The binder covers a largely helical surface on a DUF2508 family protein from Paenibacillaceae, where exposed aromatic and aliphatic side chains lie among many acidic ones and a few basic ones. It is an antibody Fv of 238 residues.

Target sequence: MNHIQTAYLKMKAAYNQAFAAENWDLVEQLEDEYIEAEIALVNWAIDQAVNTGLMSQEEEKNLRTRWVLESYRDKIISLALRMSA

Starting design: VH: EVQLVESGAEVKKPGASVKVSCKASGYTFTYQQDHWVRQAPGQRLEWMGWISMNSNGAKYSQKFQDRVTITRDTSASTAYMELSSLRSEDTAIYYCARDFRRRDPSGQYRPYGLFEYWGQGTLVTVSS VL: QSALTQPASVSGSPGQSITISCTGTSSDVRYSYFVSWFQQHPGKAPKLMLYDVSKRASGVSSRFSGSKSGNTASLTISGLQAEDEADYYCSSRLKNKQWVFGGGTKLTVL

The two are predicted to dock like this:
């Protein structure tokens, strides 16, 4: 796994551990870092698909405008975590 | 059914303060934030700030930070917004809105919430 | 300037489709997750219609759809009906755990 994949998984785990421990101050502190790591992971996955020629410019534009949709976001994140760096 | 009920309308003079309450019922969520949004007659919605119902976390809009204080009583599921040094332009409807964290399909919490639940609004009239 | 810019008004006839835009800077819409749309009828509290750009809130008609391109989010209402006449607001989450609303758009159904 590369540093972007690792950072996402670290933030997701840390956020959910804080949530389970009812450490609300830590939940609040981690919120933006988790969001940032998620954005970075999705953008990295899209960049890889473009760089490998798997995606046209129109597909890239469409996906970058639609990745924020809950259904697309979860699928892209799942795919991104399975990709080779 | 989730309900947010605000305190009744208020009439105030310039220079006074007002405190509006917002009580939530009909659900249990682990983490919640209470937000305040106002709307002057014929004007846009303005976000004022939020307080965590579960911690001492709070954030205020720069426009209101010197005059607004948001507090909470977690055991009563009630938040309060107090606006001081009232002016005629503070005449508005004051809404509370409650956001919460939801699980994704894998059972993990998302790092964001929604303004899904709104109070009925409290009219505050400031007249000289 | 307002962090989110909406047209002051839009209009359409019953059965038509209309689109309401919500434009900010890249820093204003950086957390695209929190682009939400609210409908407000006169004298009523705002009602959440869309969140996460395009996801419909519970009970909201499939006639309401959302999209985003660059710094502009869009709400599209197809098959306009008289009850759609209302004010529509977008909102977004900023860094520093703050929120902002657009200036609002009055939709008139002619």
């Amino acid at each position: 796994m590369n540093h972007i994949q690792t950072a996402y998984l670290k933030m997701k785990a840390a956020y959910n551990q804080a949530f389970a421990a009812e450490n609300w101050d830590l939940v609040e502190q981690l919120e933006d870092e988790y969001i940032e790591a998620e954005i970075a992971l999705v953008n990295w996955a899209i960049d890889q698909a473009v760089n490998t020629g798997l995606m046209s410019q129109e597909e890239e534009k469409n996906l970058r405008t639609r990745w924020v949709l809950e259904s697309y976001r979860d699928k892209i994140i799942s795919l991104a975590l399975r990709m080779s760096a | 059914e989730v309900q947010l009920v605000e305190s009744g309308a208020e009439v105030k003079k310039p220079g006074a303060s007002v405190k509006v309450s917002c009580k939530a019922s009909g659900y249990t969520f682990t983490y919640q934030q209470d937000h305040w949004v106002r709307q002057a007659p014929g004007q846009r919605l303005e976000w004022m700030g939020w307080i965590s119902m579960n911690s001492n976390g709070a954030k205020y809009s720069q426009k209101f930070q010197d005059r607004v204080t948001i507090t909470r009583d977690t055991s009563a599921s009630t938040a309060y917004m107090e606006l001081s040094s009232l002016r005629s332009e503070d005449t508005a409807i004051y809404y509370c809105a409650r956001d919460f964290r939801r699980r994704d399909p894998s059972g993990q919490y998302r790092p964001y919430g929604l303004f899904e639940y709104w109070g009925q609004g409290t009219l505050v009239t400031v007249s000289s | 300037q307002s962090a989110l810019t909406q047209p002051a008004s839009v209009s359409g006839s019953p059965g038509q489709s209309i689109t309401i835009s919500c434009t900010g800077t890249s820093s204003d819409v950086r957390y695209s997750y929190f682009v939400s749309w609210f409908q407000q009828h006169p004298g009523k509290a705002p009602k959440l219609m869309l969140y996460d750009v395009s996801k419909r809130a519970s009970g909201v008609s499939s006639r309401f759809s959302g999209s985003k391109s660059g710094n502009t989010a869009s709400l599209t209402i197809s098959g306009l009906q008289a009850e759609d006449e209302a004010d529509y607001y977008c909102s977004s989450r900023l860094k520093n755990k703050q929120w902002v609303f657009g200036g609002g758009t009055k939709l008139t159904v002619l």

All structures here are computed, and each shift in binding is a prediction that no measurement has checked. Numbering runs sequentially along each chain. Binder residues are always labelled heavy or light, and unlabelled residues belong to the target. Each step edits the incumbent, the best design so far, and is compared with it.

At the outset, heavy CDR1 and CDR2 sit by Phe19, Trp24 and Glu28. Heavy CDR3 spans from Lys12 across Tyr15 and Glu31 to Asp74, while the light chain covers the stretch from Asp32 to Ile39 and the region around Trp67.

Step 1 is heavy Tyr109→Ile + heavy Tyr112→Trp, and predicted affinity is about the same. In CDR3, heavy Ile109 keeps the backbone hydrogen bond to Asn16 and the contact with Phe19, and adds Tyr15. Heavy Trp112 rests against Arg73 where the tyrosine made a hydrogen bond, and heavy Arg110 loses its backbone bond to Tyr15. Added packing may offset the lost polar contacts. The starting design stays.

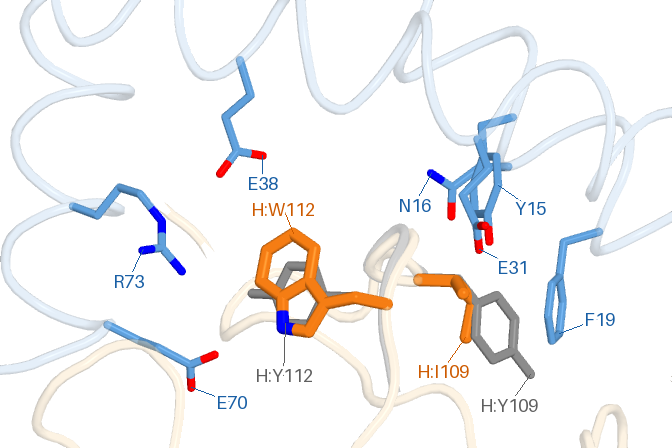
Heavy Tyr109→Ile + heavy Tyr112→Trp near Tyr15, Asn16, Phe19 and Arg73, with old side chains gray, new ones orange and target residues blue. These views use one predicted model apiece and draw its polar contacts as dashes; a bond that most other predictions lack is treated as absent in the text.

Step 2, heavy Tyr31→Arg + light Tyr31→Ala + light Val53→Ile, comes out behind in the prediction. Heavy Arg31 still lies against Phe19 and Trp24 and forms salt bridges with Glu28 and Glu31. Light Ala31 gives up the tyrosine's contact with Ile35 and hydrogen bond to Glu36, while light Ile53 moves from Val68 to Trp67 and Leu69. The new charge pairs do not carry the set, and the cost cannot be assigned to one edit.

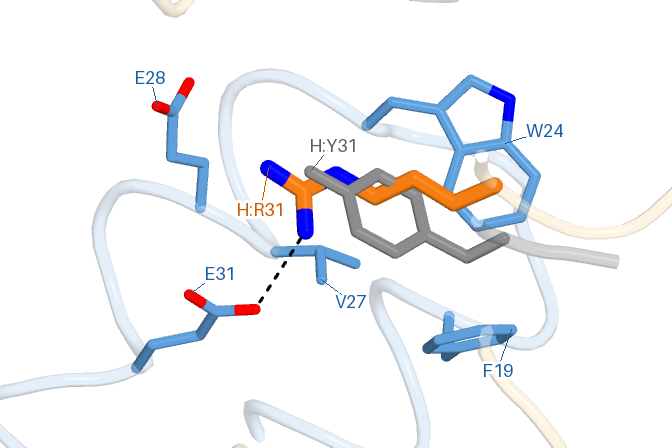
Heavy Tyr31→Arg beside Phe19, Trp24, Glu28 and Glu31.

Step 3 tries heavy Ser55→Pro + heavy Tyr109→His, with little change in predicted affinity. Proline has no hydroxyl, so the CDR2 hydrogen bond from heavy Ser55 to Glu28 disappears. Heavy Trp50 now meets Glu28 and heavy Asn54 bonds to Asp25, which may compensate. Heavy His109 reproduces the tyrosine's contacts with Asn16 and Phe19. Neither edit is kept.

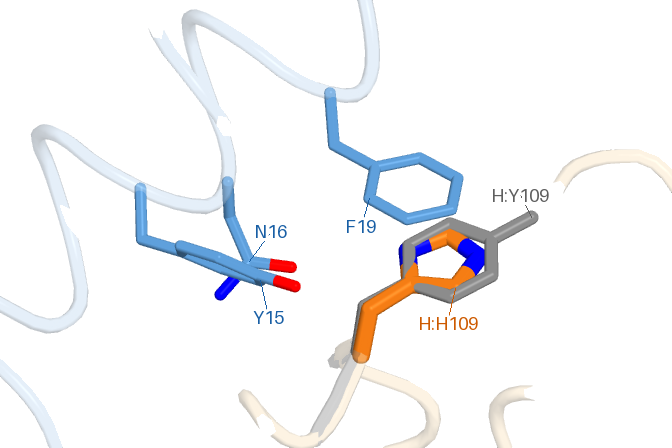
Heavy Tyr109→His with Tyr15, Asn16 and Phe19.

In step 4, heavy Ser106→Gly + heavy Tyr109→Leu + light Lys97→Ser finishes level in the prediction. Heavy Ser106 only grazed Lys12, so glycine removes little. Heavy Leu109 lies against Tyr15, Asn16 and Phe19 without the backbone bond. Light Ser97, in CDR3, forfeits a salt bridge to Asp32 and a bond to the Glu28 backbone. These losses are tolerated in this combination, and the incumbent stands.

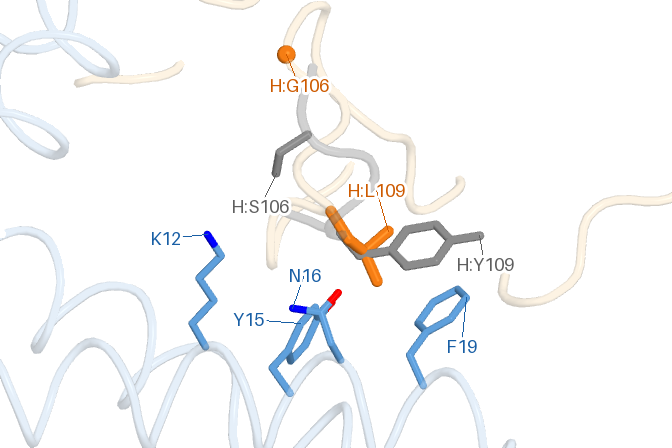
Heavy Tyr109→Leu + heavy Ser106→Gly near Lys12, Tyr15, Asn16 and Phe19.

Step 5 makes heavy Gly57→Ser + heavy Gln108→Asp + heavy Tyr109→Trp, and predicted affinity is higher. Heavy Ser57 hydrogen-bonds to Glu28, which the glycine hardly reached. Heavy Asp108 trades a hydrogen bond to Asn16 for a salt bridge with Lys12, a positive charge on this mostly acidic surface. Heavy Trp109 spreads its larger ring over both Tyr15 and Phe19 and retains the backbone bond to Asn16. Light Lys97 also gains a bridge to Glu31. Any of the edits could contribute, and all three pass into the new incumbent.

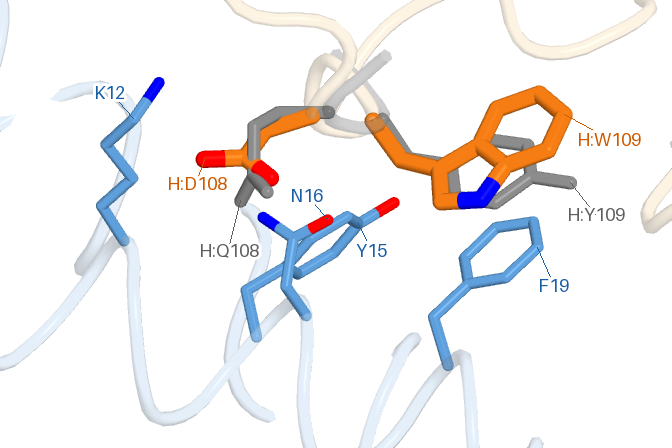
Heavy Tyr109→Trp + heavy Gln108→Asp with Lys12, Tyr15, Asn16 and Phe19.

With heavy Asn54→Trp + heavy Arg101→Met in step 6, predicted affinity is much lower. Heavy Trp54 meets Trp24, as the asparagine already did. Heavy Arg101, in CDR3, lay against Phe19 and paired with Glu31, whereas the neutral methionine only brushes Tyr15. Light Lys97 also loses its bridges to Glu31 and Asp32. Leaving these carboxylates with fewer positive partners plausibly explains part of the drop.

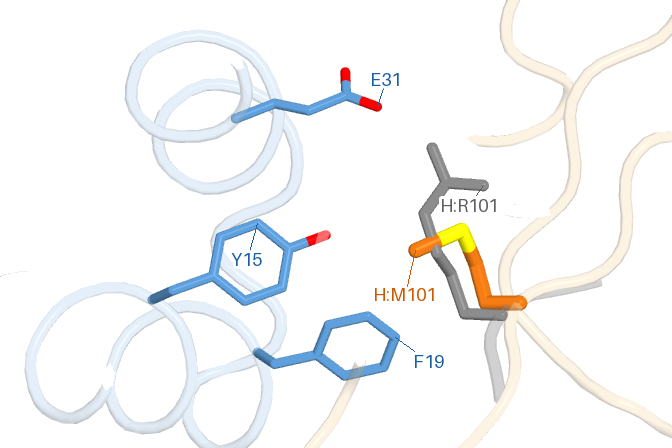
Heavy Arg101→Met near Tyr15, Phe19 and Glu31.

Step 7, heavy Pro111→Arg + light Arg30→Glu, falls behind in the prediction. The CDR3 proline nestled among Tyr15, Glu31, Tyr34 and Ile35. Arginine exchanges all that packing for a salt bridge to Glu31, and the binder shifts its pose. In light CDR1, Arg30 of that chain paired with Asp32 and Glu36, but the glutamate makes no lasting contact, as expected for an acid facing acids.

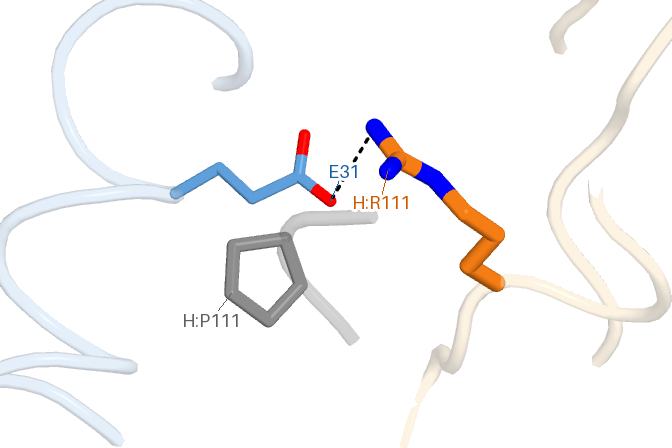
Heavy Pro111→Arg by Glu31, with the old binder overlaid on the new pose.

Heavy Pro111→Tyr + light Phe34→Asp, step 8, also gives lower predicted affinity. Heavy Tyr111 touches Glu31 and Ile35 but misses Tyr15 and Tyr34. Light Asp34 abandons the nonpolar contact that phenylalanine made with Ile35. Elsewhere in CDR3, heavy Asp104 parts from Lys12 and heavy Pro105 from Asp74, suggesting that the loop sits differently without heavy Pro111.

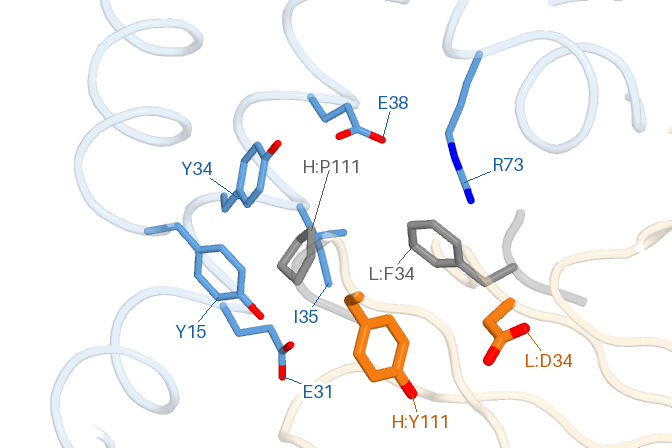
Heavy Pro111→Tyr + light Phe34→Asp around Tyr15, Glu31, Tyr34 and Ile35.

Step 9 combines heavy Asp104→Tyr + heavy Trp109→Ile + heavy Pro111→Leu and comes out behind in the prediction. Heavy Leu111 preserves the proline's neighbors, and heavy Ile109 still covers Tyr15 and Phe19, though without the bond to Asn16. Heavy Tyr104 loses the salt bridge to Lys12, and heavy Asp108 no longer lies against Lys12 or Asn16. Either the missing charge or the loss of proline's backbone restraint could loosen the loop.

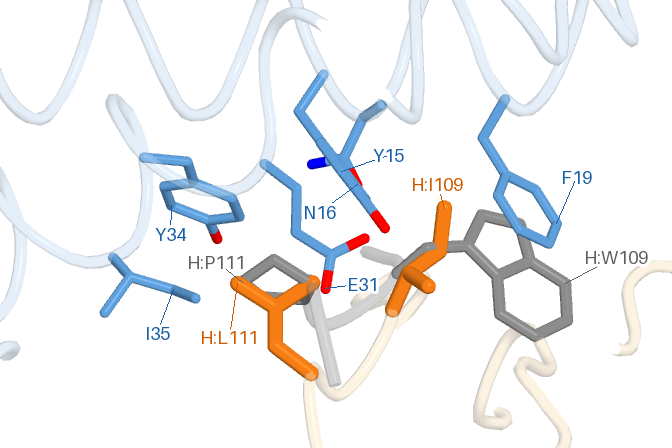
Heavy Pro111→Leu + heavy Trp109→Ile among Tyr15, Asn16, Phe19, Glu31, Tyr34 and Ile35.

In step 10, heavy Tyr31→Phe + heavy Trp109→Tyr + light Lys97→Gly lands far behind in the prediction. Heavy Phe31 keeps the ring contacts and adds Val27, but lacks the hydroxyl that bonded to Glu28. Heavy Tyr109 has the same partners as the tryptophan. Light Gly97 loses the bond to the Glu28 backbone and the bridges to Glu31 and Asp32. Since serine there was tolerated in step 4, the missing lysine may not be the whole explanation.

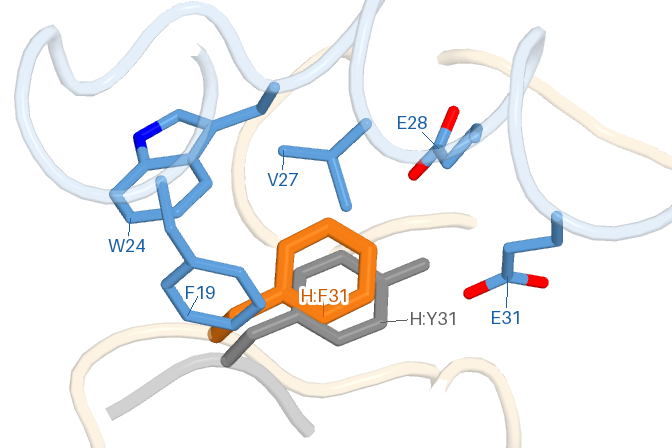
Heavy Tyr31→Phe with Phe19, Trp24, Val27 and Glu28.

Step 11 is heavy Tyr31→His + heavy Arg101→Met + light Phe34→Glu, and predicted affinity is lower. Heavy His31 stays against Phe19 and Trp24 but makes no hydrogen bond to Glu28. Heavy Met101 reaches Phe19 this time, yet cannot pair with Glu31, and light Glu34 scarcely meets Ile35. Each edit removes an interaction, so the loss may be shared.

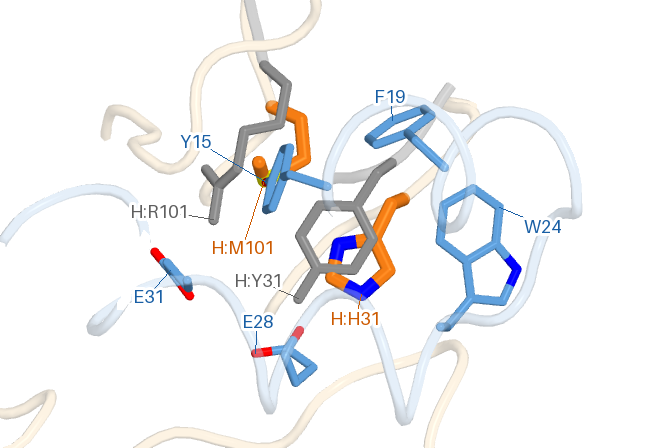
Heavy Tyr31→His + heavy Arg101→Met near Phe19, Trp24, Glu28 and Glu31.

For step 12, heavy Tyr31→Asp + light Ser32→Ile, predicted affinity is far lower. Heavy Asp31 still touches Phe19 and Trp24 but loses Glu28, which its charge should repel. Light Ile32 drops what was only a glancing contact with Trp67. Salt bridges from heavy Arg110 to Asp74 and light Lys97 to Asp32 also vanish. No replacement of heavy Tyr31 has fared well, which suggests that a ring bearing a hydroxyl suits this site, though none was tested alone.

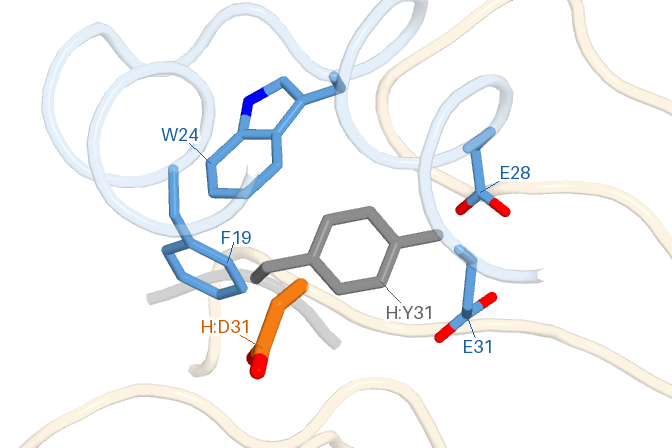
Heavy Tyr31→Asp beside Phe19, Trp24, Glu28 and Glu31.

Step 13, light Arg30→Trp + light Tyr31→Ala, comes out ahead in the prediction. Light Trp30 gives up the salt bridges to Asp32 and Glu36 but lies along Asp32, Ile35, Glu36 and Ile39, with a hydrogen bond to Glu36. An indole suits such a mixed patch, offering a broad nonpolar face and an NH donor. Light Tyr31 was by now only skimming Ile39, so alanine sacrifices little and may make room. Although heavy Tyr112 loses its bond to Arg73, the pair wins and both edits join the incumbent.

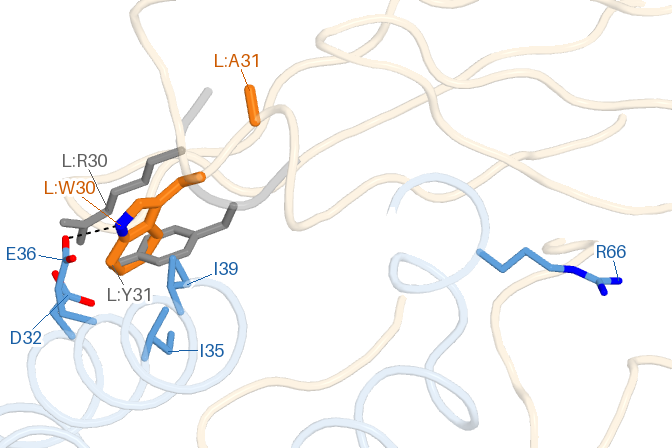
Light Arg30→Trp + light Tyr31→Ala along Asp32, Ile35, Glu36 and Ile39.

Step 14 tries heavy Ser55→Thr + light Tyr33→Arg, and predicted affinity is lower. Heavy Thr55 keeps the bond to Glu28 and adds contact with Trp24 and Asp25. Light Tyr33, in CDR1, sat among Glu38, Ile39, Val42, Trp67 and Arg73, hydrogen-bonding to Glu38 and making a backbone bond with Arg73. Arginine forms a salt bridge with Glu38 and retains Ile39, but sheds the other packing and brings positive charge close to Arg73, the likelier source of the loss.

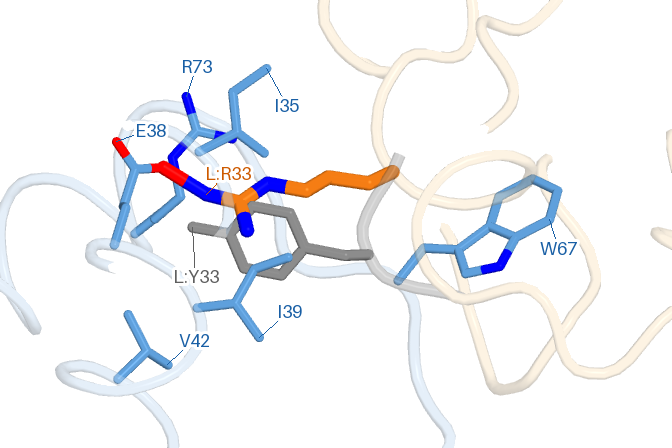
Light Tyr33→Arg among Glu38, Ile39, Val42, Trp67 and Arg73.

Step 15, heavy Asp34→Ser + heavy Ser55→Thr + light Tyr33→Arg, likewise trails in the prediction. Heavy position 34 has no stable contact with the target as either residue, and heavy Thr55 behaves as before. Light Arg33 again pairs with Glu38 and crowds the charge of Arg73, now leaning on Val68. Heavy Tyr112 also loses a hydrogen bond to Glu38.

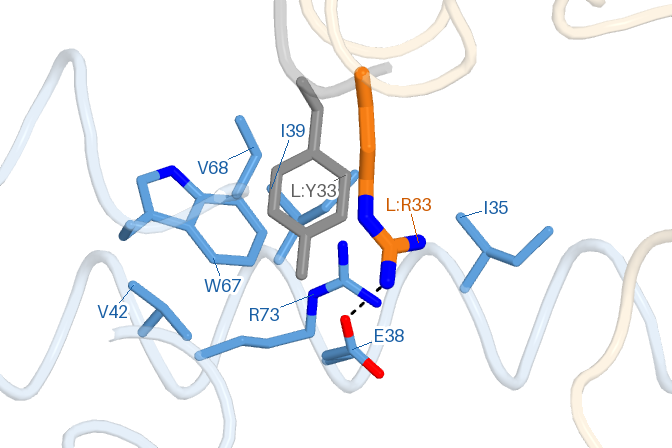
Light Tyr33→Arg with Glu38, Ile39, Trp67, Val68 and Arg73.

In step 16, heavy Pro105→Ser + light Tyr33→Arg leaves predicted affinity much lower. Heavy Ser105 replaces the proline's packing against Asp74 with hydrogen bonds to Glu70 and Asp74, but heavy Asp104 and heavy Ser106 both let go of Lys12. Light Arg33 touches Ile39, Trp67 and Val68 and bridges to Glu38, still uncomfortably near Arg73. The larger drop may reflect a more flexible CDR3 on top of that repulsion.

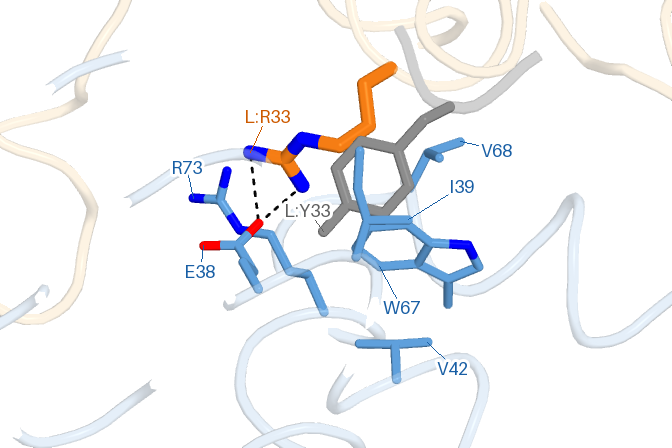
Light Tyr33→Arg near Glu38, Ile39, Trp67, Val68 and Arg73.

Step 17 makes heavy Ser57→Ala + heavy Ser106→Phe + light Asp52→Asn and comes out behind in the prediction. Light Asn52 removes a CDR2 negative charge that sat close to Glu70. However, heavy Ala57 cannot hydrogen-bond to Glu28, heavy Phe106 loses the serine's bond to Lys12, and light Lys97 separates from Glu31 and Asp32. These losses appear to outweigh any relief from repulsion.

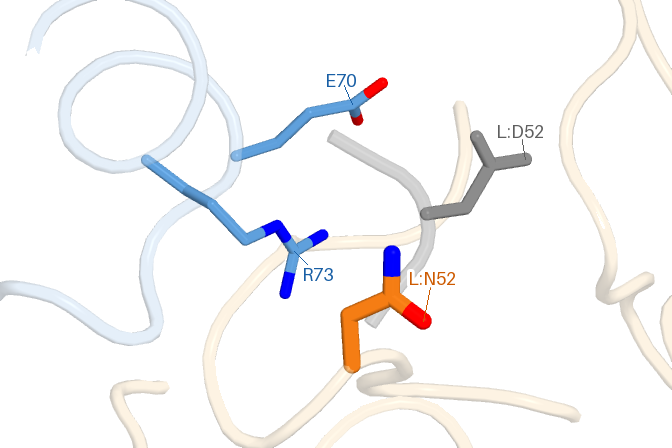
Light Asp52→Asn by Glu70 and Arg73, with the old binder overlaid on the new pose.

The best design is the incumbent from step 13, carrying heavy Gly57→Ser + heavy Gln108→Asp + heavy Tyr109→Trp + light Arg30→Trp + light Tyr31→Ala. Its predicted affinity is higher than that of the start, and its interface is modelled with moderate confidence.

Final design: VH: EVQLVESGAEVKKPGASVKVSCKASGYTFTYQQDHWVRQAPGQRLEWMGWISMNSNSAKYSQKFQDRVTITRDTSASTAYMELSSLRSEDTAIYYCARDFRRRDPSGDWRPYGLFEYWGQGTLVTVSS VL: QSALTQPASVSGSPGQSITISCTGTSSDVWASYFVSWFQQHPGKAPKLMLYDVSKRASGVSSRFSGSKSGNTASLTISGLQAEDEADYYCSSRLKNKQWVFGGGTKLTVL

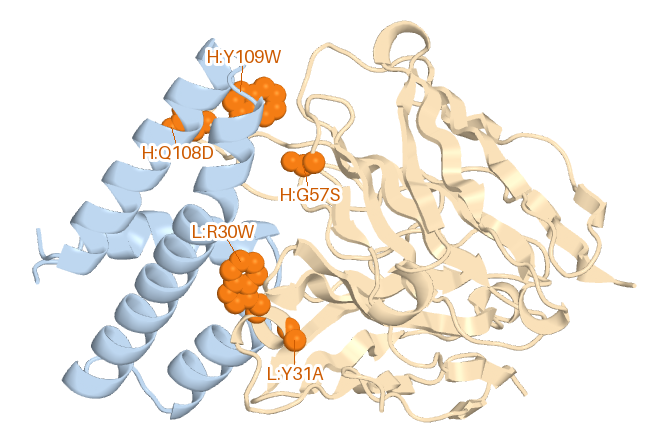
The whole final complex, with the target pale blue, the binder pale orange and side chains that differ from the start as orange spheres.

Because the edits came in groups, the preferences at single positions are inferences. The predictions favor aromatics that both cover nonpolar surface and donate a hydrogen bond to a glutamate: heavy Tyr31 at Glu28, light Trp30 at Glu36 and light Tyr33 at Glu38. They favor compact heavy Pro111 between Tyr15 and Ile35, light Phe34 against Ile35, and heavy Pro105 by Asp74. Heavy position 109 accepts several rings and aliphatic side chains over Phe19, with tryptophan in the best design.

On the polar side, the predictions favor heavy Arg101 at Glu31, a small hydroxyl at heavy position 57 for Glu28, and aspartates at heavy positions 104 and 108 facing Lys12. They disfavor acids at heavy position 31 and light positions 30 and 34, and arginine at light position 33 beside Arg73. Acidic as this surface is, trading a well-seated tyrosine or proline for an arginine salt bridge comes out behind in the prediction in every combination tried.